Scientist: The target is a DUF397 domain-containing protein from Frankiaceae.

Target sequence: MSVENGSTSTRPAPVLGSQYGTCGGKSAFARETSPGSWQVKVHDPSNPRAGHDGWVMIGSGWPTLSEASAATGLS

Starting minibinder: SDYKNLAKEERELDNPNIPIQEIKAKIEIAKEVMGDIKRLIRRLKRLARKYKKIDPKKARQIRREIRELKRNYRLVRRFRRRAKRKLRRKLAQ

In silico complex, binder last:
Amino acid sequence: MSVENGSTSTRPAPVLGSQYGTCGGKSAFARETSPGSWQVKVHDPSNPRAGHDGWVMIGSGWPTLSEASAATGLS
Amino acid sequence: SDYKNLAKEERELDNPNIPIQEIKAKIEIAKEVMGDIKRLIRRLKRLARKYKKIDPKKARQIRREIRELKRNYRLVRRFRRRAKRKLRRKLAQ
Repeated sequence: MSVENGSTSTRPAPVLGSQYGTCGGKSAFARETSPGSWQVKVHDPSNPRAGHDGWVMIGSGWPTLSEASAATGLS
Repeated sequence: SDYKNLAKEERELDNPNIPIQEIKAKIEIAKEVMGDIKRLIRRLKRLARKYKKIDPKKARQIRREIRELKRNYRLVRRFRRRAKRKLRRKLAQ
């Protein structure tokens, strides 16, 4: 439920997208971290930048899934 | 909302042919969503304190949103635990 009458609404829009797939033969996903801002992660546990569970962020800040996919090869 | 997305995620997780890579991705996304919710709760708590004297109706509305976010956090955590159990079962096959 959104706040009516308020000129300063702070309620975020929580519906955010995600898409699973691969990048370069590795498991990958895109996730919308805020409205209009997508990041892509790849499962690459041998990568020195990988977090504890083996995921590496390979980019962020794309305004759409299409742009994130085109930039990273996510399919 | 995350709750609507969670129903879809649960249906996909229930598919017996779900690829292991997809289960792993669902676990990671759930972890990130939990972190995002916690950070948002912290921001909203600060905002509710700021408005307590200025606009108490707004402060009450913000606190109601915090309660809903806490419920959502628990639902996502339960989903992540369920996905981890399914991953273990599939890897044991």

Colleague: All structures and outcomes here are computed predictions, with no binding measurements behind them.

Scientist: What happens in the first trial, with E to H at position 9 of the binder?

Colleague: It is predicted to be beneficial. In helix 1, E9 only grazes target S18, whereas histidine hydrogen-bonds to it. Elsewhere, binder N5, V33 and I37 gain contacts with the target loop at P14 and V15, so the benefit may extend beyond one bond. This variant becomes the template, the best design so far, on which further mutations are made.

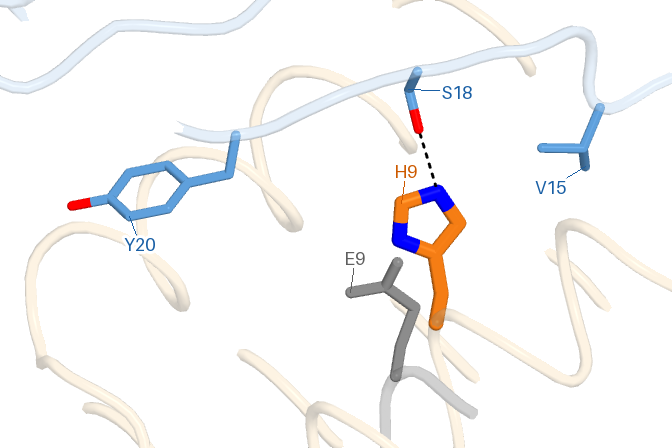
E to H at position 9, with the old side chain in gray, the new one in orange, and target V15, S18 and Y20 in blue. Only one of the repeated predictions is pictured each time, with dashes for its possible hydrogen bonds; only those that persist from model to model count as bonds in the text.

Scientist: And E to D at position 32?

Colleague: The calculation strongly favors it, and it joins the template. In helix 2, E32 forms salt bridges with target R31 and K41 and a hydrogen bond with target Q39. Of those three links, aspartate keeps only the one to K41, though it still rests against R31. Binder E28 now packs against target K41, and binder V33 moves from target V15 to L16. The shorter acid may let the helix sit better, despite making fewer polar contacts.

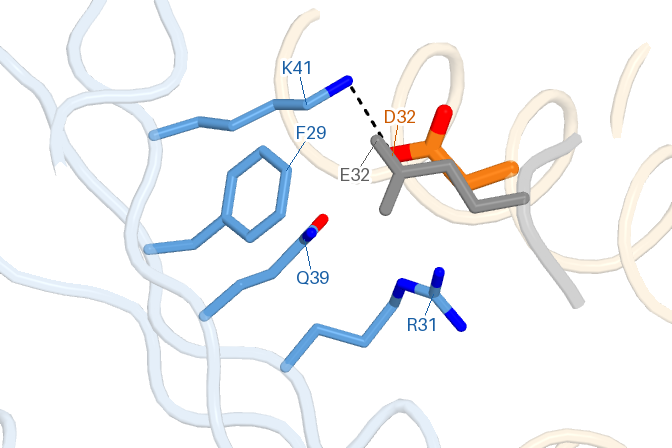
E to D at position 32, beside target F29, R31, Q39 and K41.

Scientist: What about Y to F at position 3 with D to Q at position 36?

Colleague: The predicted effect is strongly negative, so neither is kept. In the template, binder Y3 lies against target P14 and binder D36 pairs with target R31. The variant cannot be placed reliably. Losing the charge that complements R31 is a plausible cause, but the tyrosine hydroxyl disappears too, and their effects cannot be separated.

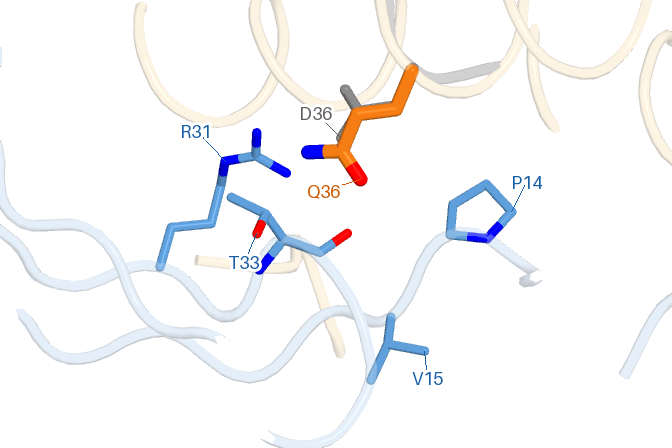
D to Q at position 36, overlaid on the template's pose near target P14, V15, R31 and T33.

Scientist: How do R to W at position 43 and N to I at position 72 fare?

Colleague: Together they are predicted to be neutral. Binder R43 brushes target P12, while tryptophan finds no lasting partner. In helix 3, isoleucine reaches target P14, where N72 has no stable contact. The binder shifts, gaining loop contacts through helix 1 but losing the one between its V33 and target L16. These changes may cancel out, and the template stands.

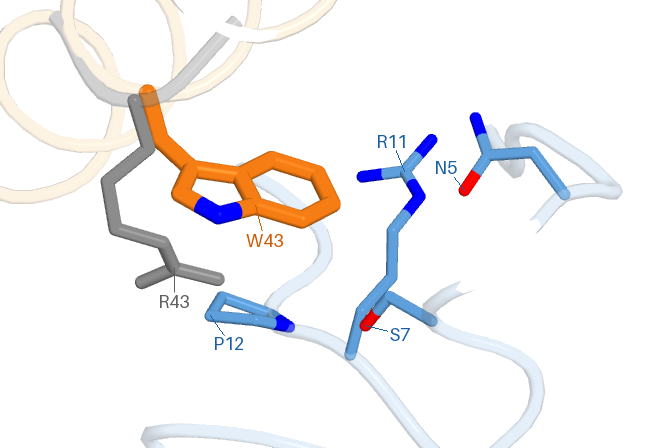
R to W at position 43, with target N5, S7, R11 and P12.

Scientist: Take Q to R at position 21 with L to H at position 69.

Colleague: That variant is predicted to bind worse and is set aside. Binder Q21 touches target Y20 and S27, but arginine retains only S27. The histidine adds a contact with target P12, yet the binder moves and its D32 no longer rests on target R31. The lost packing may outweigh the gain, though either mutation could be responsible.

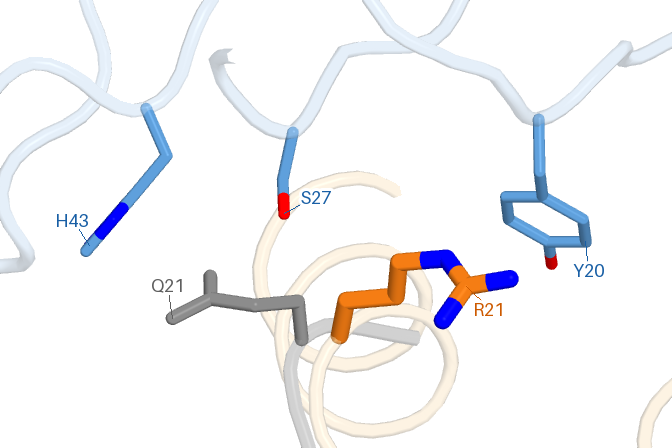
Q to R at position 21, near target Y20, S27 and H43.

Scientist: What does E to L at position 65 do?

Colleague: The calculation shows no real preference, so the template keeps glutamate. This helix 3 residue touches target S2, whereas leucine meets the more hydrophobic target V3 and P12. As the pose adjusts, binder L69 also reaches P12, but binder V33 leaves target L16. Nonpolar contact seems to be redistributed without a net benefit.

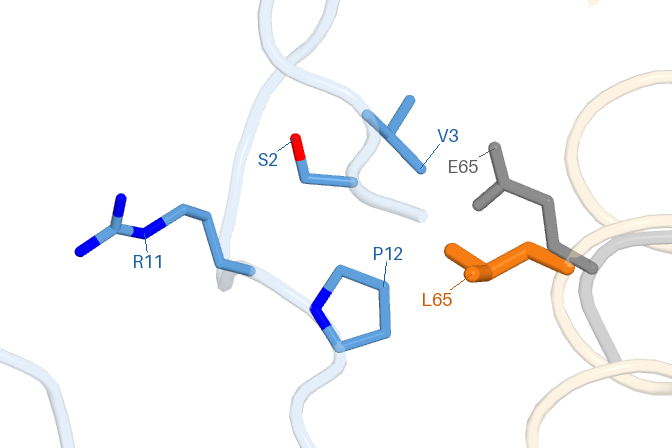
E to L at position 65, among target S2, V3, R11 and P12.

Scientist: And E to Q at position 28?

Colleague: It is predicted to be neutral and is not carried forward. Binder E28 forms a salt bridge with target K41 but also sits near the negative target D53. Glutamine removes both the attraction and the repulsion while staying against target F29 and W55. Binder K31 also pairs with D53 in the shifted pose, so the electrostatic changes may roughly balance.

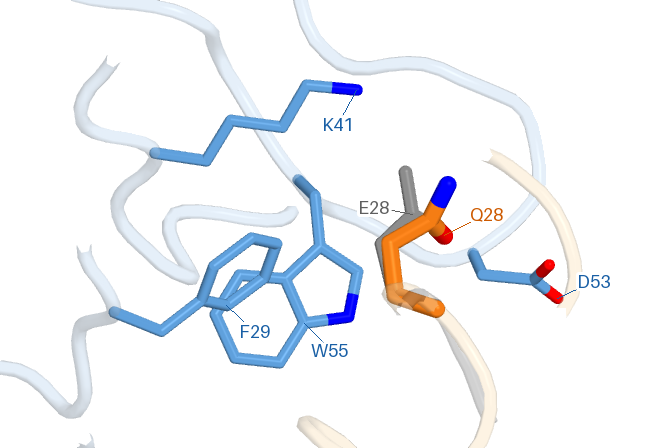
E to Q at position 28, with target F29, K41, D53 and W55.

Scientist: What comes of D to L at position 32?

Colleague: It is predicted to be highly deleterious, and aspartate stays. Binder D32 lies against target R31 and pairs with target K41, while the leucine variant has no dependable pose. Leucine branches much like aspartate but is nonpolar, which probably suits these positive neighbors poorly.

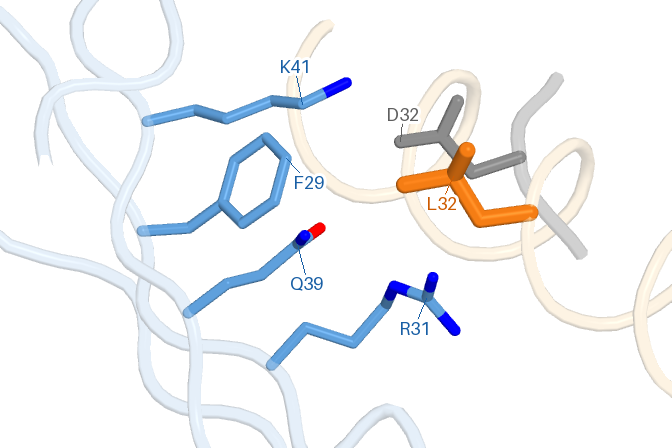
D to L at position 32, beside target F29, R31, Q39 and K41.

Scientist: How about I to K at position 29?

Colleague: The calculation heavily disfavors it, leaving the template unchanged. Binder I29 nestles against target F29 and R31, and with lysine the model cannot settle on a binding arrangement. A likely explanation is that lysine gives up branched hydrophobic packing on the aromatic ring while bringing a positive charge near arginine.

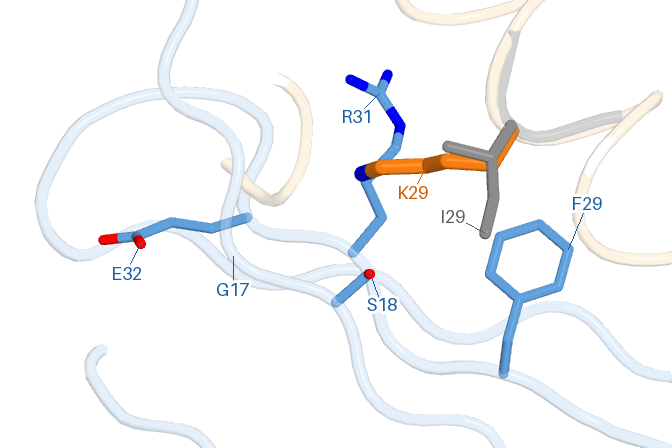
I to K at position 29, overlaid on the template's pose with target G17, S18, F29, R31 and E32.

Scientist: What is the effect of L to S at position 40?

Colleague: Predicted binding is about the same, and serine is not adopted. Binder L40 only skims target P12, and serine has no persistent contact. The pose shifts, but leucine apparently contributes little that shortening the side chain could take away.

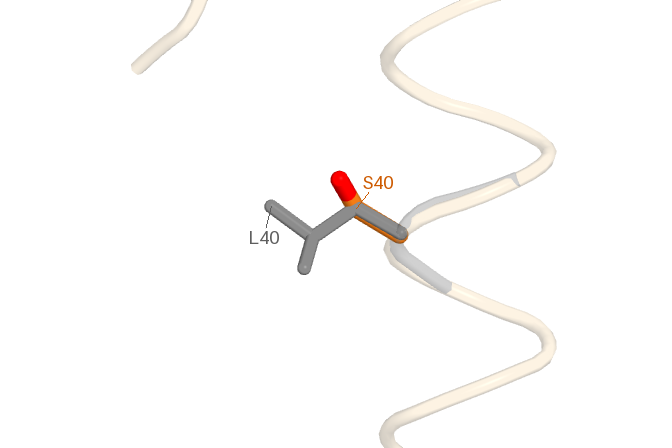
L to S at position 40, with the earlier binder overlaid on the new pose and no target residue near enough to draw.

Scientist: Consider Q to V at position 21 together with E to P at position 22.

Colleague: The pair is predicted to bind far worse and is dropped. Valine keeps glutamine's contact with target S27 but loses target Y20, while proline touches Y20 as glutamate does. The binder shifts, separating its A25, E28 and V33 from their packing on target F29, K41 and L16, respectively. Proline lacks a backbone amide hydrogen and valine is a modest helix former, so either might disturb helix 2.

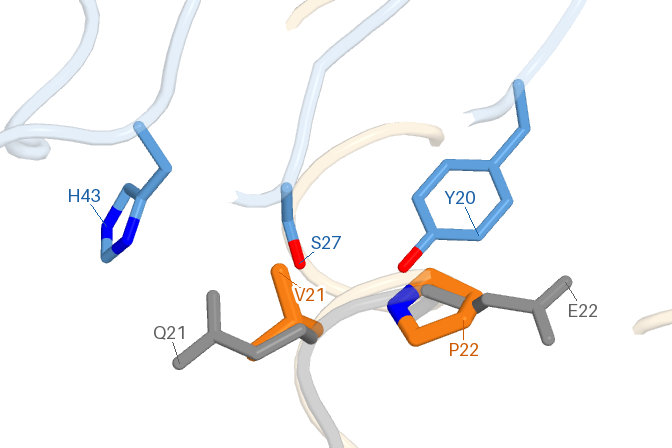
Q to V at position 21 and E to P at position 22, near target Y20, S27 and H43.

Scientist: And D to Q at position 32?

Colleague: The predicted effect is large and negative, so the template retains aspartate. In place of its contacts with target R31 and K41, there is no trustworthy pose. Glutamine can hydrogen-bond but is uncharged, suggesting that polarity alone is insufficient. Taken with glutamate and leucine, this points to a need for both negative charge and short reach.

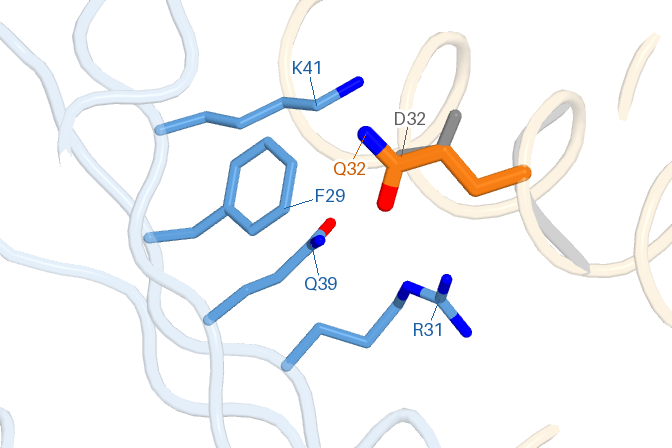
D to Q at position 32, overlaid on the template's pose beside target F29, R31, Q39 and K41.

Scientist: What about D to F at position 2 with L to M at position 40?

Colleague: The pair is predicted to bind far better, and both enter the template. Binder D2 hardly reaches target V15, whereas phenylalanine lies against target P14 and L16. Methionine turns leucine's glancing contact with target P12 into packing along P12, A13 and P14. Both plausibly bury more of this nonpolar loop, although the trial cannot apportion the credit.

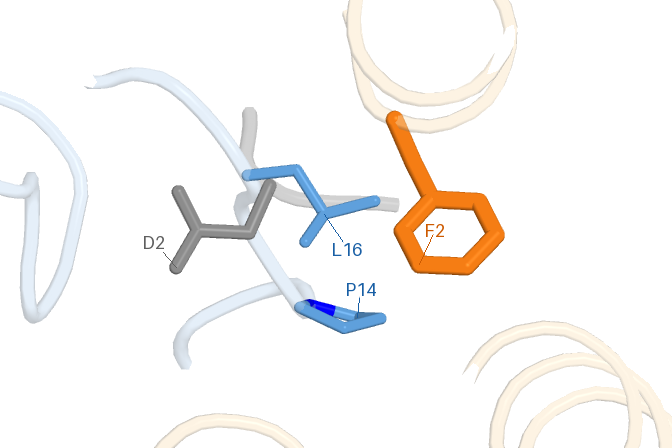
D to F at position 2, with the earlier binder overlaid on the new pose near target P14 and L16.

Scientist: How do E to D at position 12 and E to Y at position 22 turn out?

Colleague: They are disfavored by the calculation, and neither is retained. Binder position 12 has no sustained target contact with either acid, and position 22 touches target Y20 before and after. The contacts do not explain this result.

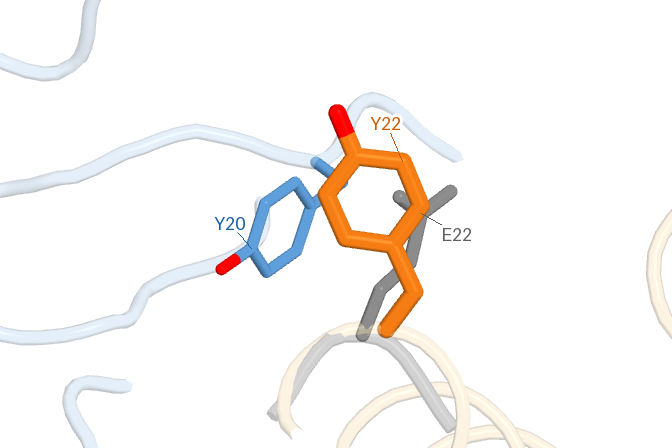
E to Y at position 22, next to target Y20.

Scientist: What happens with H to K at position 9?

Colleague: The predicted effect is negligible, so histidine remains. Lysine reproduces its packing on target L16 and its hydrogen bonds to the L16 backbone and target S18. Both side chains can donate hydrogen bonds, unlike the original glutamate, which may matter more here than having a ring.

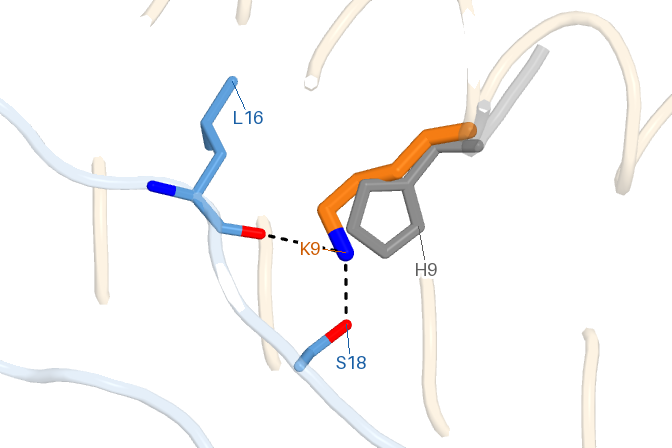
H to K at position 9, with target L16 and S18.

Scientist: And F to M at position 2 with K to R at position 24?

Colleague: That combination is predicted to be strongly deleterious, and the template stands. Methionine touches target P14 and L16 as phenylalanine does. Lysine grazes target W55, and arginine only grazes W55 and H43. Elsewhere, binder Q21 and I29 gain contacts, but two present in the current template disappear: binder D32's salt bridge to target R31 and binder N72's packing on target P14. Those losses or the missing aromatic ring could matter, but neither mutation can be singled out.

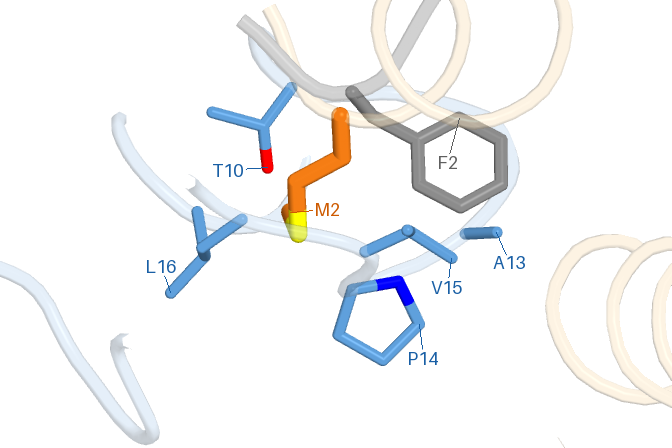
F to M at position 2, near target T10, A13, P14, V15 and L16.

Scientist: What does L to W at position 6 give?

Colleague: Much worse predicted binding, so leucine is kept. Binder L6 sits against target L16, while tryptophan holds no steady contact. The pose changes, and binder F2 and N5 also lose their packing on the loop. The bulky ring probably cannot fit and displaces helix 1.

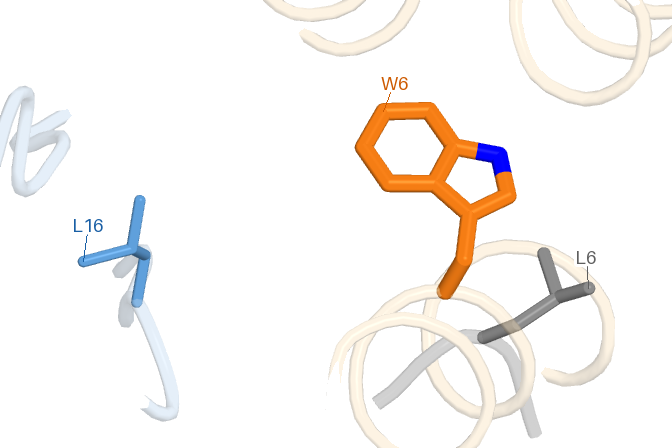
L to W at position 6, beside target L16.

Scientist: Which design comes out best overall?

Colleague: The template carrying D to F at position 2, E to H at position 9, E to D at position 32 and L to M at position 40. It is predicted to bind far better than the starting design, with a confidently modelled interface.

Final sequence: SFYKNLAKHERELDNPNIPIQEIKAKIEIAKDVMGDIKRMIRRLKRLARKYKKIDPKKARQIRREIRELKRNYRLVRRFRRRAKRKLRRKLAQ

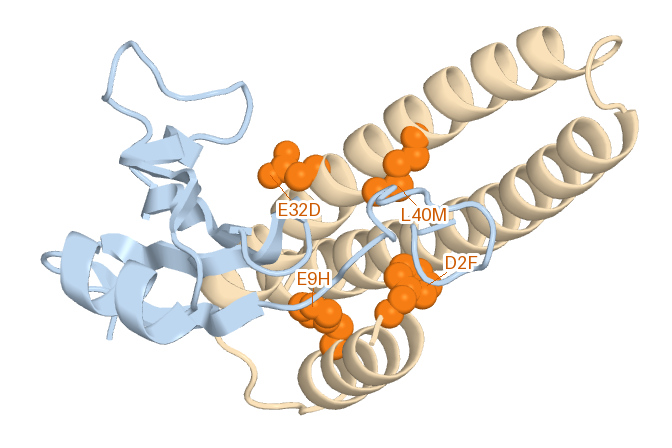
The final complex, with the target in pale blue, the binder in pale orange and side chains that differ from the start as orange spheres.

Scientist: So what does this target want from a binder?

Colleague: The predictions favor hydrophobic coverage of the target loop from P12 to L16, supplied by binder F2, L6, V33, I37 and M40, with the benefit of F2 and M40 seen only as a pair. Nearby, binder position 9 suits a hydrogen-bond donor, either histidine or lysine.

Against the target's strands, they favor an undisturbed helix 2, with Q21, E22, A25, E28 and hydrophobic I29 covering the patch formed by target Y20, S27, F29 and W55. A short acid at binder position 32 complements target R31 and K41, probably helped by binder D36, while position 28 tolerates losing its charge.

They argue against uncharged residues at binder position 32, lysine at 29 and tryptophan at 6. Changes at 21 and 22 also call for caution, though that evidence comes only from paired mutations.